Engineer: The target is U6 snRNA-associated Sm-like protein LSm1 from Rhabditida: MELPDPYLAGAVSLLESLGKKVIVQLRDSRTLIGILSSIDQFGNLVLDETIERIHVDKCYGDIPRGVFLIRGENVVLTGEIDETKKVDLKEVDVTEILNMQQEKIEEKKAEIERRVKILADKGYNISEEKMRYSELLLEDIY

The starting minibinder is: SLEELKKGKKQVEDAFDELIELAKKLENAEGEEREKLREEILKGERELFINASNLPIHKIKVIPPSVEDLKKSKKFMSSLFGVDDN

Here is the predicted structure of the unmutated complex.
């Protein structure tokens, strides 16, 4: 019987992707795309020609990052890029995607403030709920 | 086509929902039950790869399989289809 730990099984299967263009999602929701140049015994990755891709709504923008070291414990999802397939998303430049991201953050903050005011008017203790609620909404942005 | 993209999006979301349910059970599982659940997660991972065939990503792996990480991955993968839920 061999039921590999999902963490270890993921690292082993990435050996087949060495030299290939891969996508990696991190625990902080960042998305990195680059050429997988190495995997160490701990599952740490090195990507070459790396971009960080930011998605907002139906748009995305890419930030060049060069050579990027990824700690294995921060990896949530991996895959190989199949460049023969297209997605229905619009590429915008870095400045525009960052502005869109900031607008989403401000939108979420305004929503949180409105919700906190409603709860306060109903007599709830809002300081702890406000922090927890805002953390959940900010995770949705990225 | 749009209808194919909406179908693929739903299939990917359903696959993530199955993985999320398995991850919830894994939080409370020990011994033999835990090993069986890990094997089911690997199967669901393979089904996720099949259901994402319309996306420019293949050989998809989700590591580690926590409920919170799976929810973030579901949202990310679902957004790549570029369609609304309607």
């Amino acid at each position: 019987m061999e039921l590999p730990d999902p963490y270890l099984a993921g690292a082993v299967s990435l050996l087949e992707s060495l030299g290939k263009k891969v996508i990696v999602q991190l625990r902080d929701s960042r998305t990195l795309i680059g050429i997988l140049s190495s995997i160490d015994q701990f599952g740490n990755l090195v990507l070459d020609e790396t971009i960080e891709r930011i998605h907002v709504d139906k748009c995305y923008g890419d930030i060049p990052r060069g050579v990027f070291l990824i700690r294995g414990e921060n990896v949530v999802l991996t895959g190989e890029i199949d460049e023969t397939k297209k997605v229905d998303l619009k590429e915008v430049d870095v400045t525009e995607i960052l502005n869109m991201q900031q607008e989403k953050i401000e939108e979420k903050k305004a929503e949180i403030e409105r919700r906190v005011k409603i709860l306060a008017d109903k007599g709830y203790n809002i300081s702890e709920e406000k922090m927890r609620y805002s953390e959940l909404l900010l995770e949705d942005i990225y | 086509s749009l209808e194919e993209l909406k179908k693929g999006k739903k299939q990917v979301e359903d696959a993530f929902d199955e993985l999320i349910e398995l991850a919830k059970k894994l939080e409370n599982a020990e011994g033999e039950e835990r090993e069986k659940l890990r094997e089911e997660i690997l199967k669901g991972e393979r089904e996720l790869f099949i259901n994402a065939s319309n996306l420019p990503i293949h050989k998809i792996k989700v590591i580690p399989p926590s409920v919170e990480d799976l929810k973030k991955s579901k949202k990310f993968m679902s957004s790549l289809f570029g369609v609304d839920d309607n």

Analyst: All structures and binding effects here are computed predictions, not experimental measurements.

Engineer: What do N54S and F76E do? Binder Asn54 grazes target Lys85, while Phe76 rests against the target's Ile23, Gln25, Thr31 and His55.

Analyst: Predicted binding is far weaker, with no reliable pose. Putting a charge on that partly nonpolar patch is probably costly, though the substitutions aren't separated.

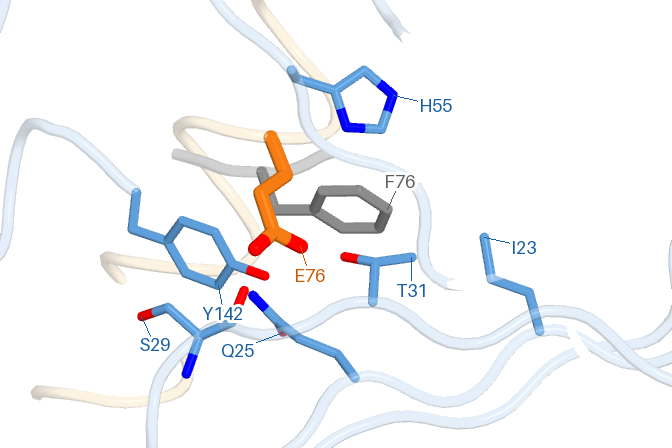
F76E overlaid on the earlier pose near target Ile23, Gln25, Thr31 and His55, with the old side chain gray, the new orange and target residues blue. Each close-up shows one of several predicted models, with close polar atoms joined by dashes; some don't hold up in repeat predictions, and the text doesn't count them.

Engineer: And V62I with P65A? In the binder's loop, Val62 touches target Leu77, and Pro65 has no steady partner.

Analyst: This mutant comes out ahead in the prediction and becomes the current lead. Ile62 still meets target Leu77, and Ala65 brushes target Arg27. Fuller hydrophobic packing or a freer backbone may contribute.

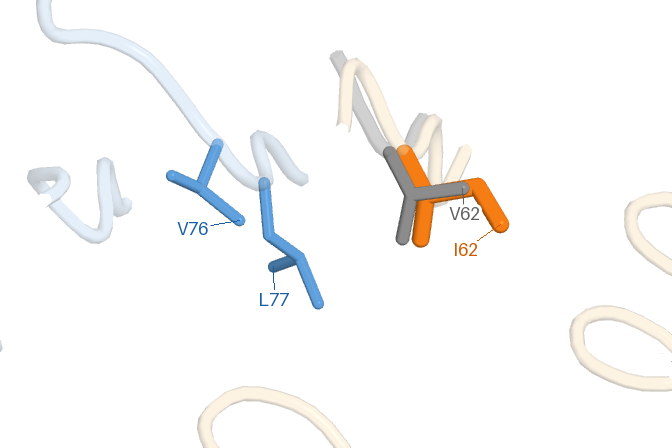
V62I beside target Val76 and Leu77.

Engineer: What about K61I and S79D? Binder Lys61 pairs its backbone with target Thr78, and Ser79 skims target Leu89.

Analyst: Predicted binding is essentially unchanged, so neither is kept. Ile61 retains the backbone bond and reaches target Gly10, Ser13 and Leu14, while Asp79 finds no partner. Packing lost elsewhere may offset the gain.

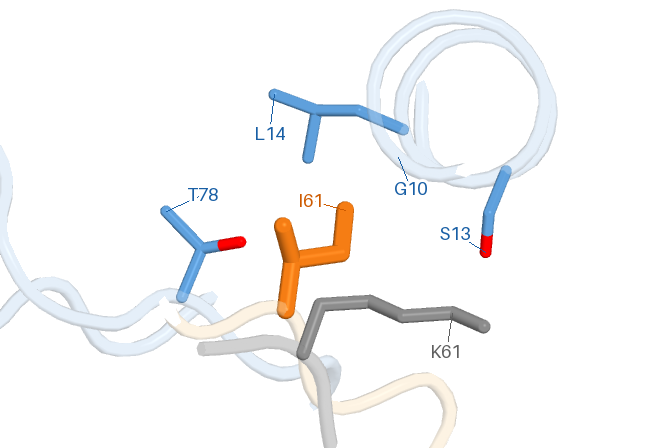
K61I with target Gly10, Ser13, Leu14 and Thr78.

Engineer: And A65R with L80Q? Binder Ala65 brushes target Arg27, and Leu80, in helix 3, grazes target His55 and Val87.

Analyst: Predicted binding is stronger, and both join the current lead. Arg65 lies against target Pro6, Arg27 and Glu73 and hydrogen-bonds to the backbone of Glu73 and Val75. Gln80's contacts stay faint, so arginine's reach is the likelier cause.

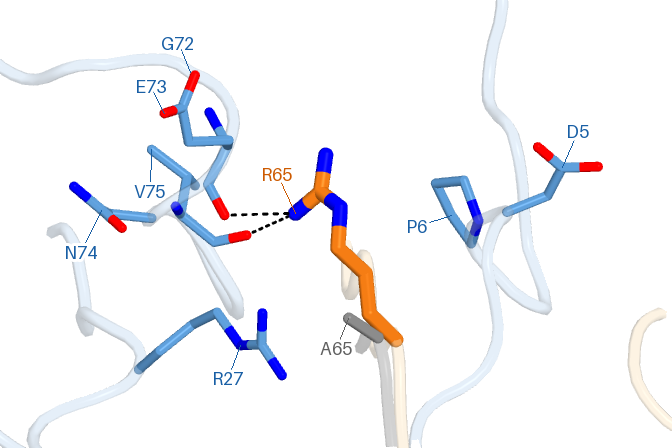
A65R among target Pro6, Arg27, Glu73 and Val75.

Engineer: How do E45W and G82P fare? Binder Glu45, in helix 2, touches target Leu8, and loop residue Gly82 skims target Asp88 and Leu89.

Analyst: They are expected to hurt badly. Trp45 only grazes target Tyr7, Pro82 meets target Asp88, and binder Ser73 loses its hydrogen bond to target Gln25. Bulk or backbone stiffness may disturb the fit.

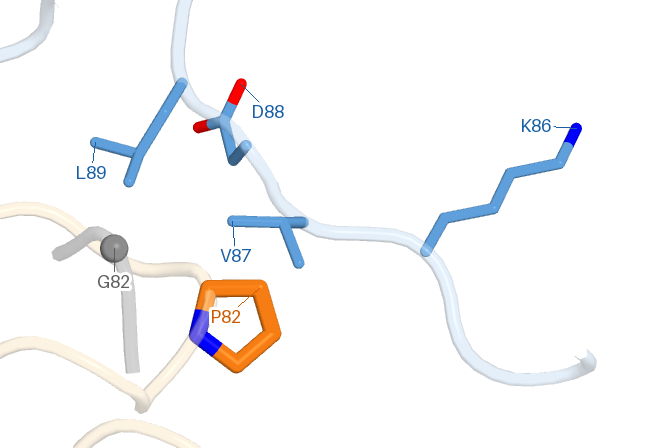
G82P near target Asp88 and Leu89.

Engineer: And A23V with I63H? Binder Ala23, in helix 1, contacts target Tyr7, and Ile63 pairs backbones with target Val76.

Analyst: Predicted binding is about the same, so the current lead stays. Both contacts persist, and His63 adds packing around target Val76 and a hydrogen bond to target Thr78. Extra contacts bring no evident benefit here.

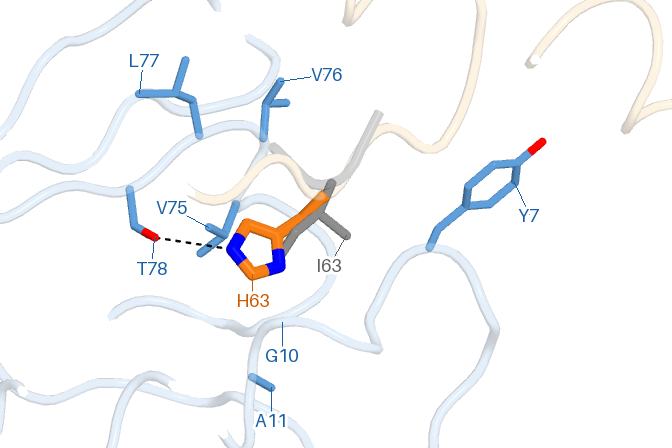
I63H with target Gly10, Val75, Val76, Leu77 and Thr78.

Engineer: What of R65K and L70M? Binder Arg65 bonds to the target backbone, while Leu70 has no steady contact.

Analyst: The mutant comes out behind in the prediction. Both new residues reach target Leu3, but the hydrogen bonds to target Glu73 and Val75 disappear. Lysine probably cannot reproduce arginine's spread of donors.

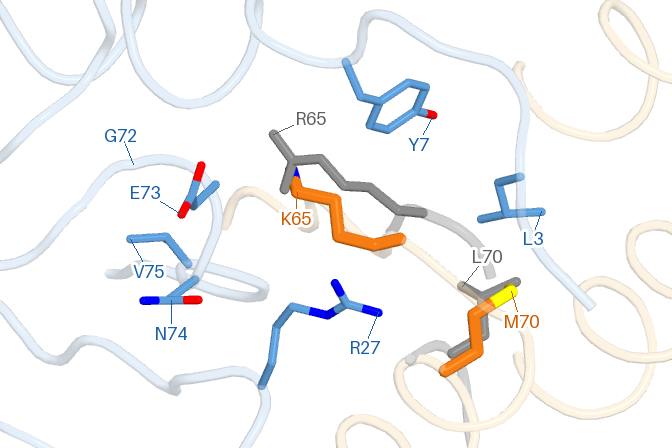
R65K and L70M near target Leu3, Arg27, Glu73 and Val75.

Engineer: And S73T with K75R, in helix 3? Binder Ser73 hydrogen-bonds to target Gln25, and Lys75 salt-bridges target Asp140.

Analyst: Predicted binding holds about level, and neither is adopted. Thr73 trades its bond for packing against target Leu77, while Arg75 bridges to target Glu139. Either positive residue seems to suit this acidic patch.

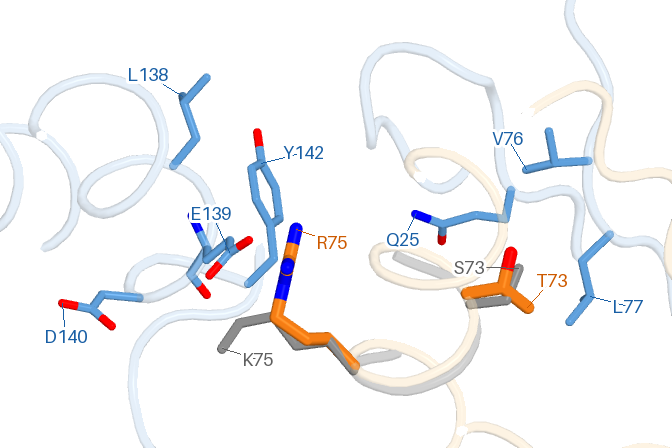
S73T and K75R with target Gln25, Leu77, Glu139 and Asp140.

Engineer: What about I63A and K75Y? Binder Ile63 bonds to target Val76's backbone, and Lys75 sits against target Glu139 and Asp140.

Analyst: This is expected to be a far weaker binder, and it cannot be placed with confidence. Losing the salt bridge may matter, but there are no contacts to settle the cause.

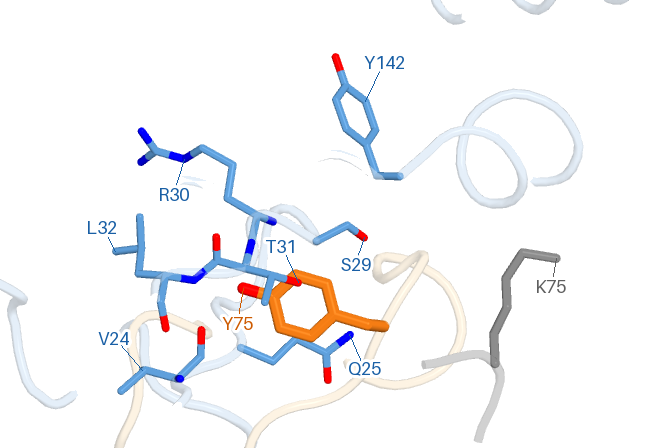
K75Y overlaid on the earlier pose near target Gln25, Ser29, Thr31 and Tyr142.

Engineer: And D69L with K75E? Binder Asp69 and Lys75 form salt bridges with target Arg27 and Asp140, respectively.

Analyst: Predicted binding is reduced. Leu69 still touches target Arg27 and Val76, but both bridges vanish, and Glu75 hardly reaches target Glu139. Lost charge pairing is the likely reason.

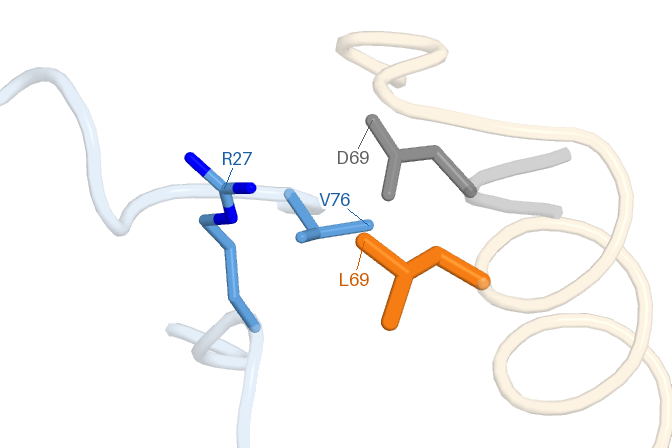
D69L beside target Arg27 and Val76.

Engineer: How about I57V and K72M? Binder Ile57 touches target Ile23 and Gly79, while Lys72 hydrogen-bonds with target Gln25 and Arg27.

Analyst: Together they are expected to hurt. Val57 keeps the same partners, while Met72 rests on target Arg27 and Ser29 without those bonds. Binder Ser73 also releases target Gln25, suggesting this polar network matters.

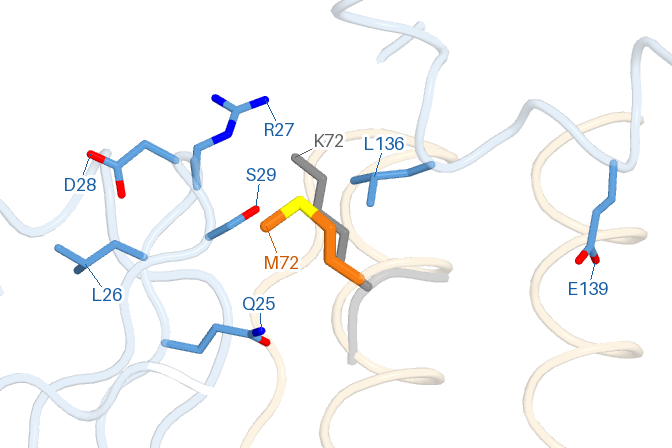
K72M near target Gln25, Arg27 and Ser29.

Engineer: And I63D with D69E? Binder Ile63 pairs backbones with target Val76, and Asp69 bridges to target Arg27.

Analyst: Predicted binding is improved, making this the current lead. Asp63 keeps the backbone pairing, and both new residues salt-bridge target Arg27, plausibly satisfying its charge better. The pose also shifts, with binder Phe81 and Gly82 gaining hydrogen bonds to target Asp88 and Lys58.

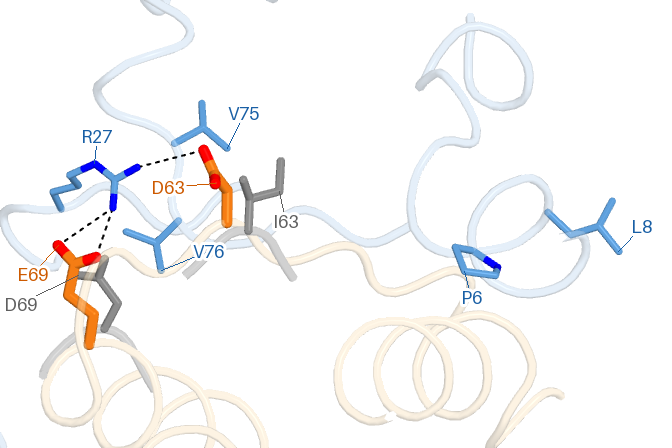
I63D and D69E with target Arg27 and Val76.

Engineer: What about E69D with G82P? Binder Glu69 pairs with target Arg27, and Gly82's backbone bonds to target Lys58.

Analyst: Predicted binding is weaker. Asp69 keeps the bridge, but Pro82 leans on target Asp88, and the backbone bonds from binder positions 81 and 82 are gone. Proline may distort this tail, though it never appears alone.

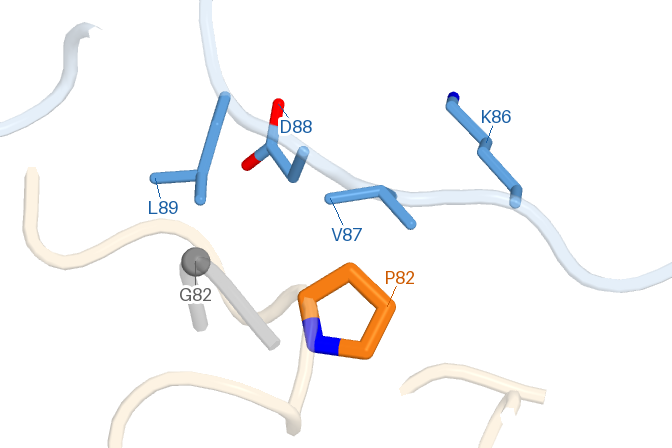
G82P beside target Val87, Asp88 and Leu89.

Engineer: And K75A with Q80L? Binder Lys75 bridges to target Asp140, and Gln80 now hydrogen-bonds to target His55.

Analyst: This mutant falls behind in the prediction. The pose moves, Ala75 touches target Tyr142, and Leu80 only skims target His55 and Val87. Either lost polar interaction could be responsible.

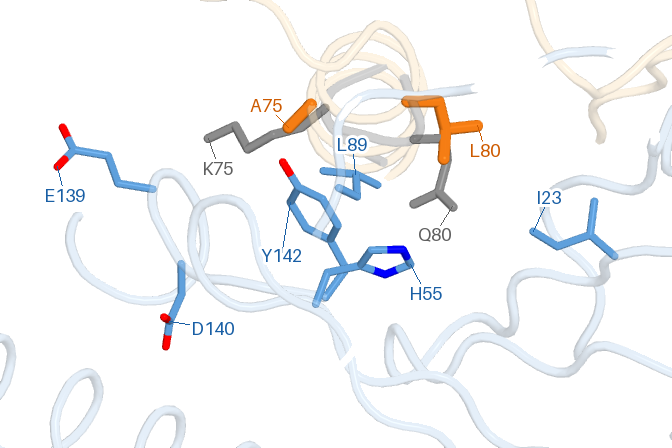
K75A and Q80L near target His55, Asp140 and Tyr142.

Engineer: What if Q80L comes with K43G? Binder Gln80 has that bond to target His55, while Lys43, in helix 2, lacks a steady partner.

Analyst: Predicted binding is roughly unchanged, and the current lead stands. Gly43 makes no lasting contact, and Leu80 again loses the bond as the pose shifts. That points toward K75A as the previous mutant's problem.

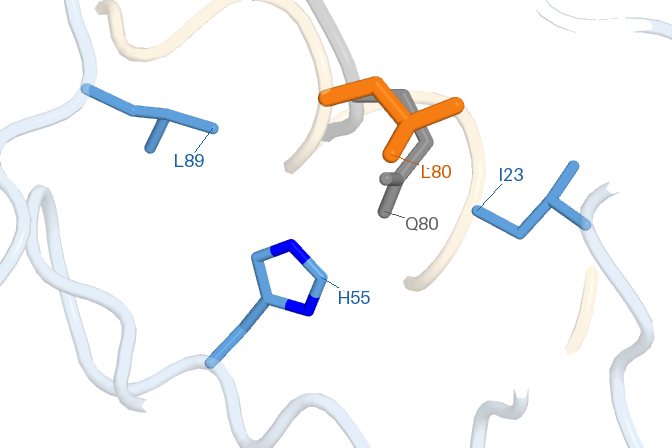
Q80L with target Ile23, His55 and Leu89.

Engineer: And L55A with E69Y? Binder Leu55 grazes target Asp82 and Lys85, and Glu69 salt-bridges target Arg27.

Analyst: It is expected to be a weaker binder. Ala55's contacts stay faint. Tyr69 hydrogen-bonds to target Arg27, but the bridges from binder positions 63 and 69 both disappear, suggesting a neutral bond cannot replace them.

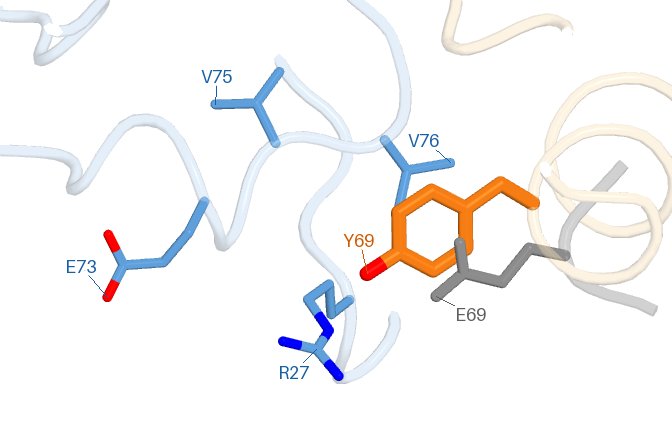
E69Y near target Arg27 and Val76.

Engineer: Which design is best overall?

Analyst: The one carrying V62I, I63D, P65R, D69E and L80Q, with far stronger predicted binding than the start: SLEELKKGKKQVEDAFDELIELAKKLENAEGEEREKLREEILKGERELFINASNLPIHKIKIDPRSVEELKKSKKFMSSQFGVDDN

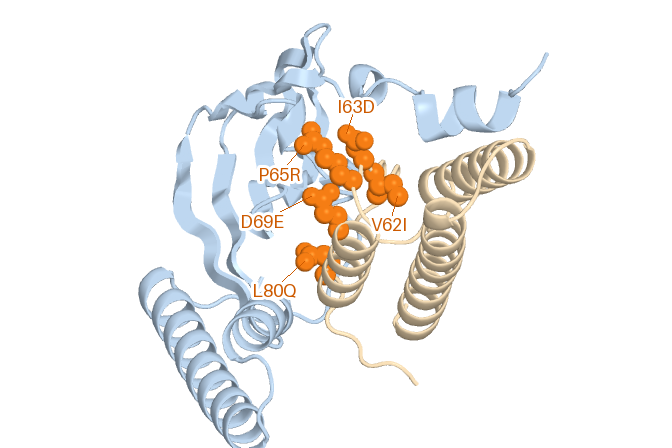
The final complex, with the target pale blue, the binder pale orange and side chains that differ from the start as orange spheres.

Engineer: What does this target want from a binder?

Analyst: The predictions favor an extended loop whose backbone, at binder positions 56, 58, 61 and 63, pairs with target Asp82, Glu80, Thr78 and Val76. Hydrophobic side chains at binder positions 57, 60, 62, 76 and 77 cover the patch around target Ile23 and Leu77.

They also favor acidic residues at binder positions 63 and 69 for target Arg27, arginine at 65, lysine at 72, and a positive charge at 75 facing target Glu139 and Asp140. Since the substitutions come in pairs, these preferences are inferences. On that basis, avoid a negative charge at binder position 76, proline at 82, and removing the charges at 69 and 75.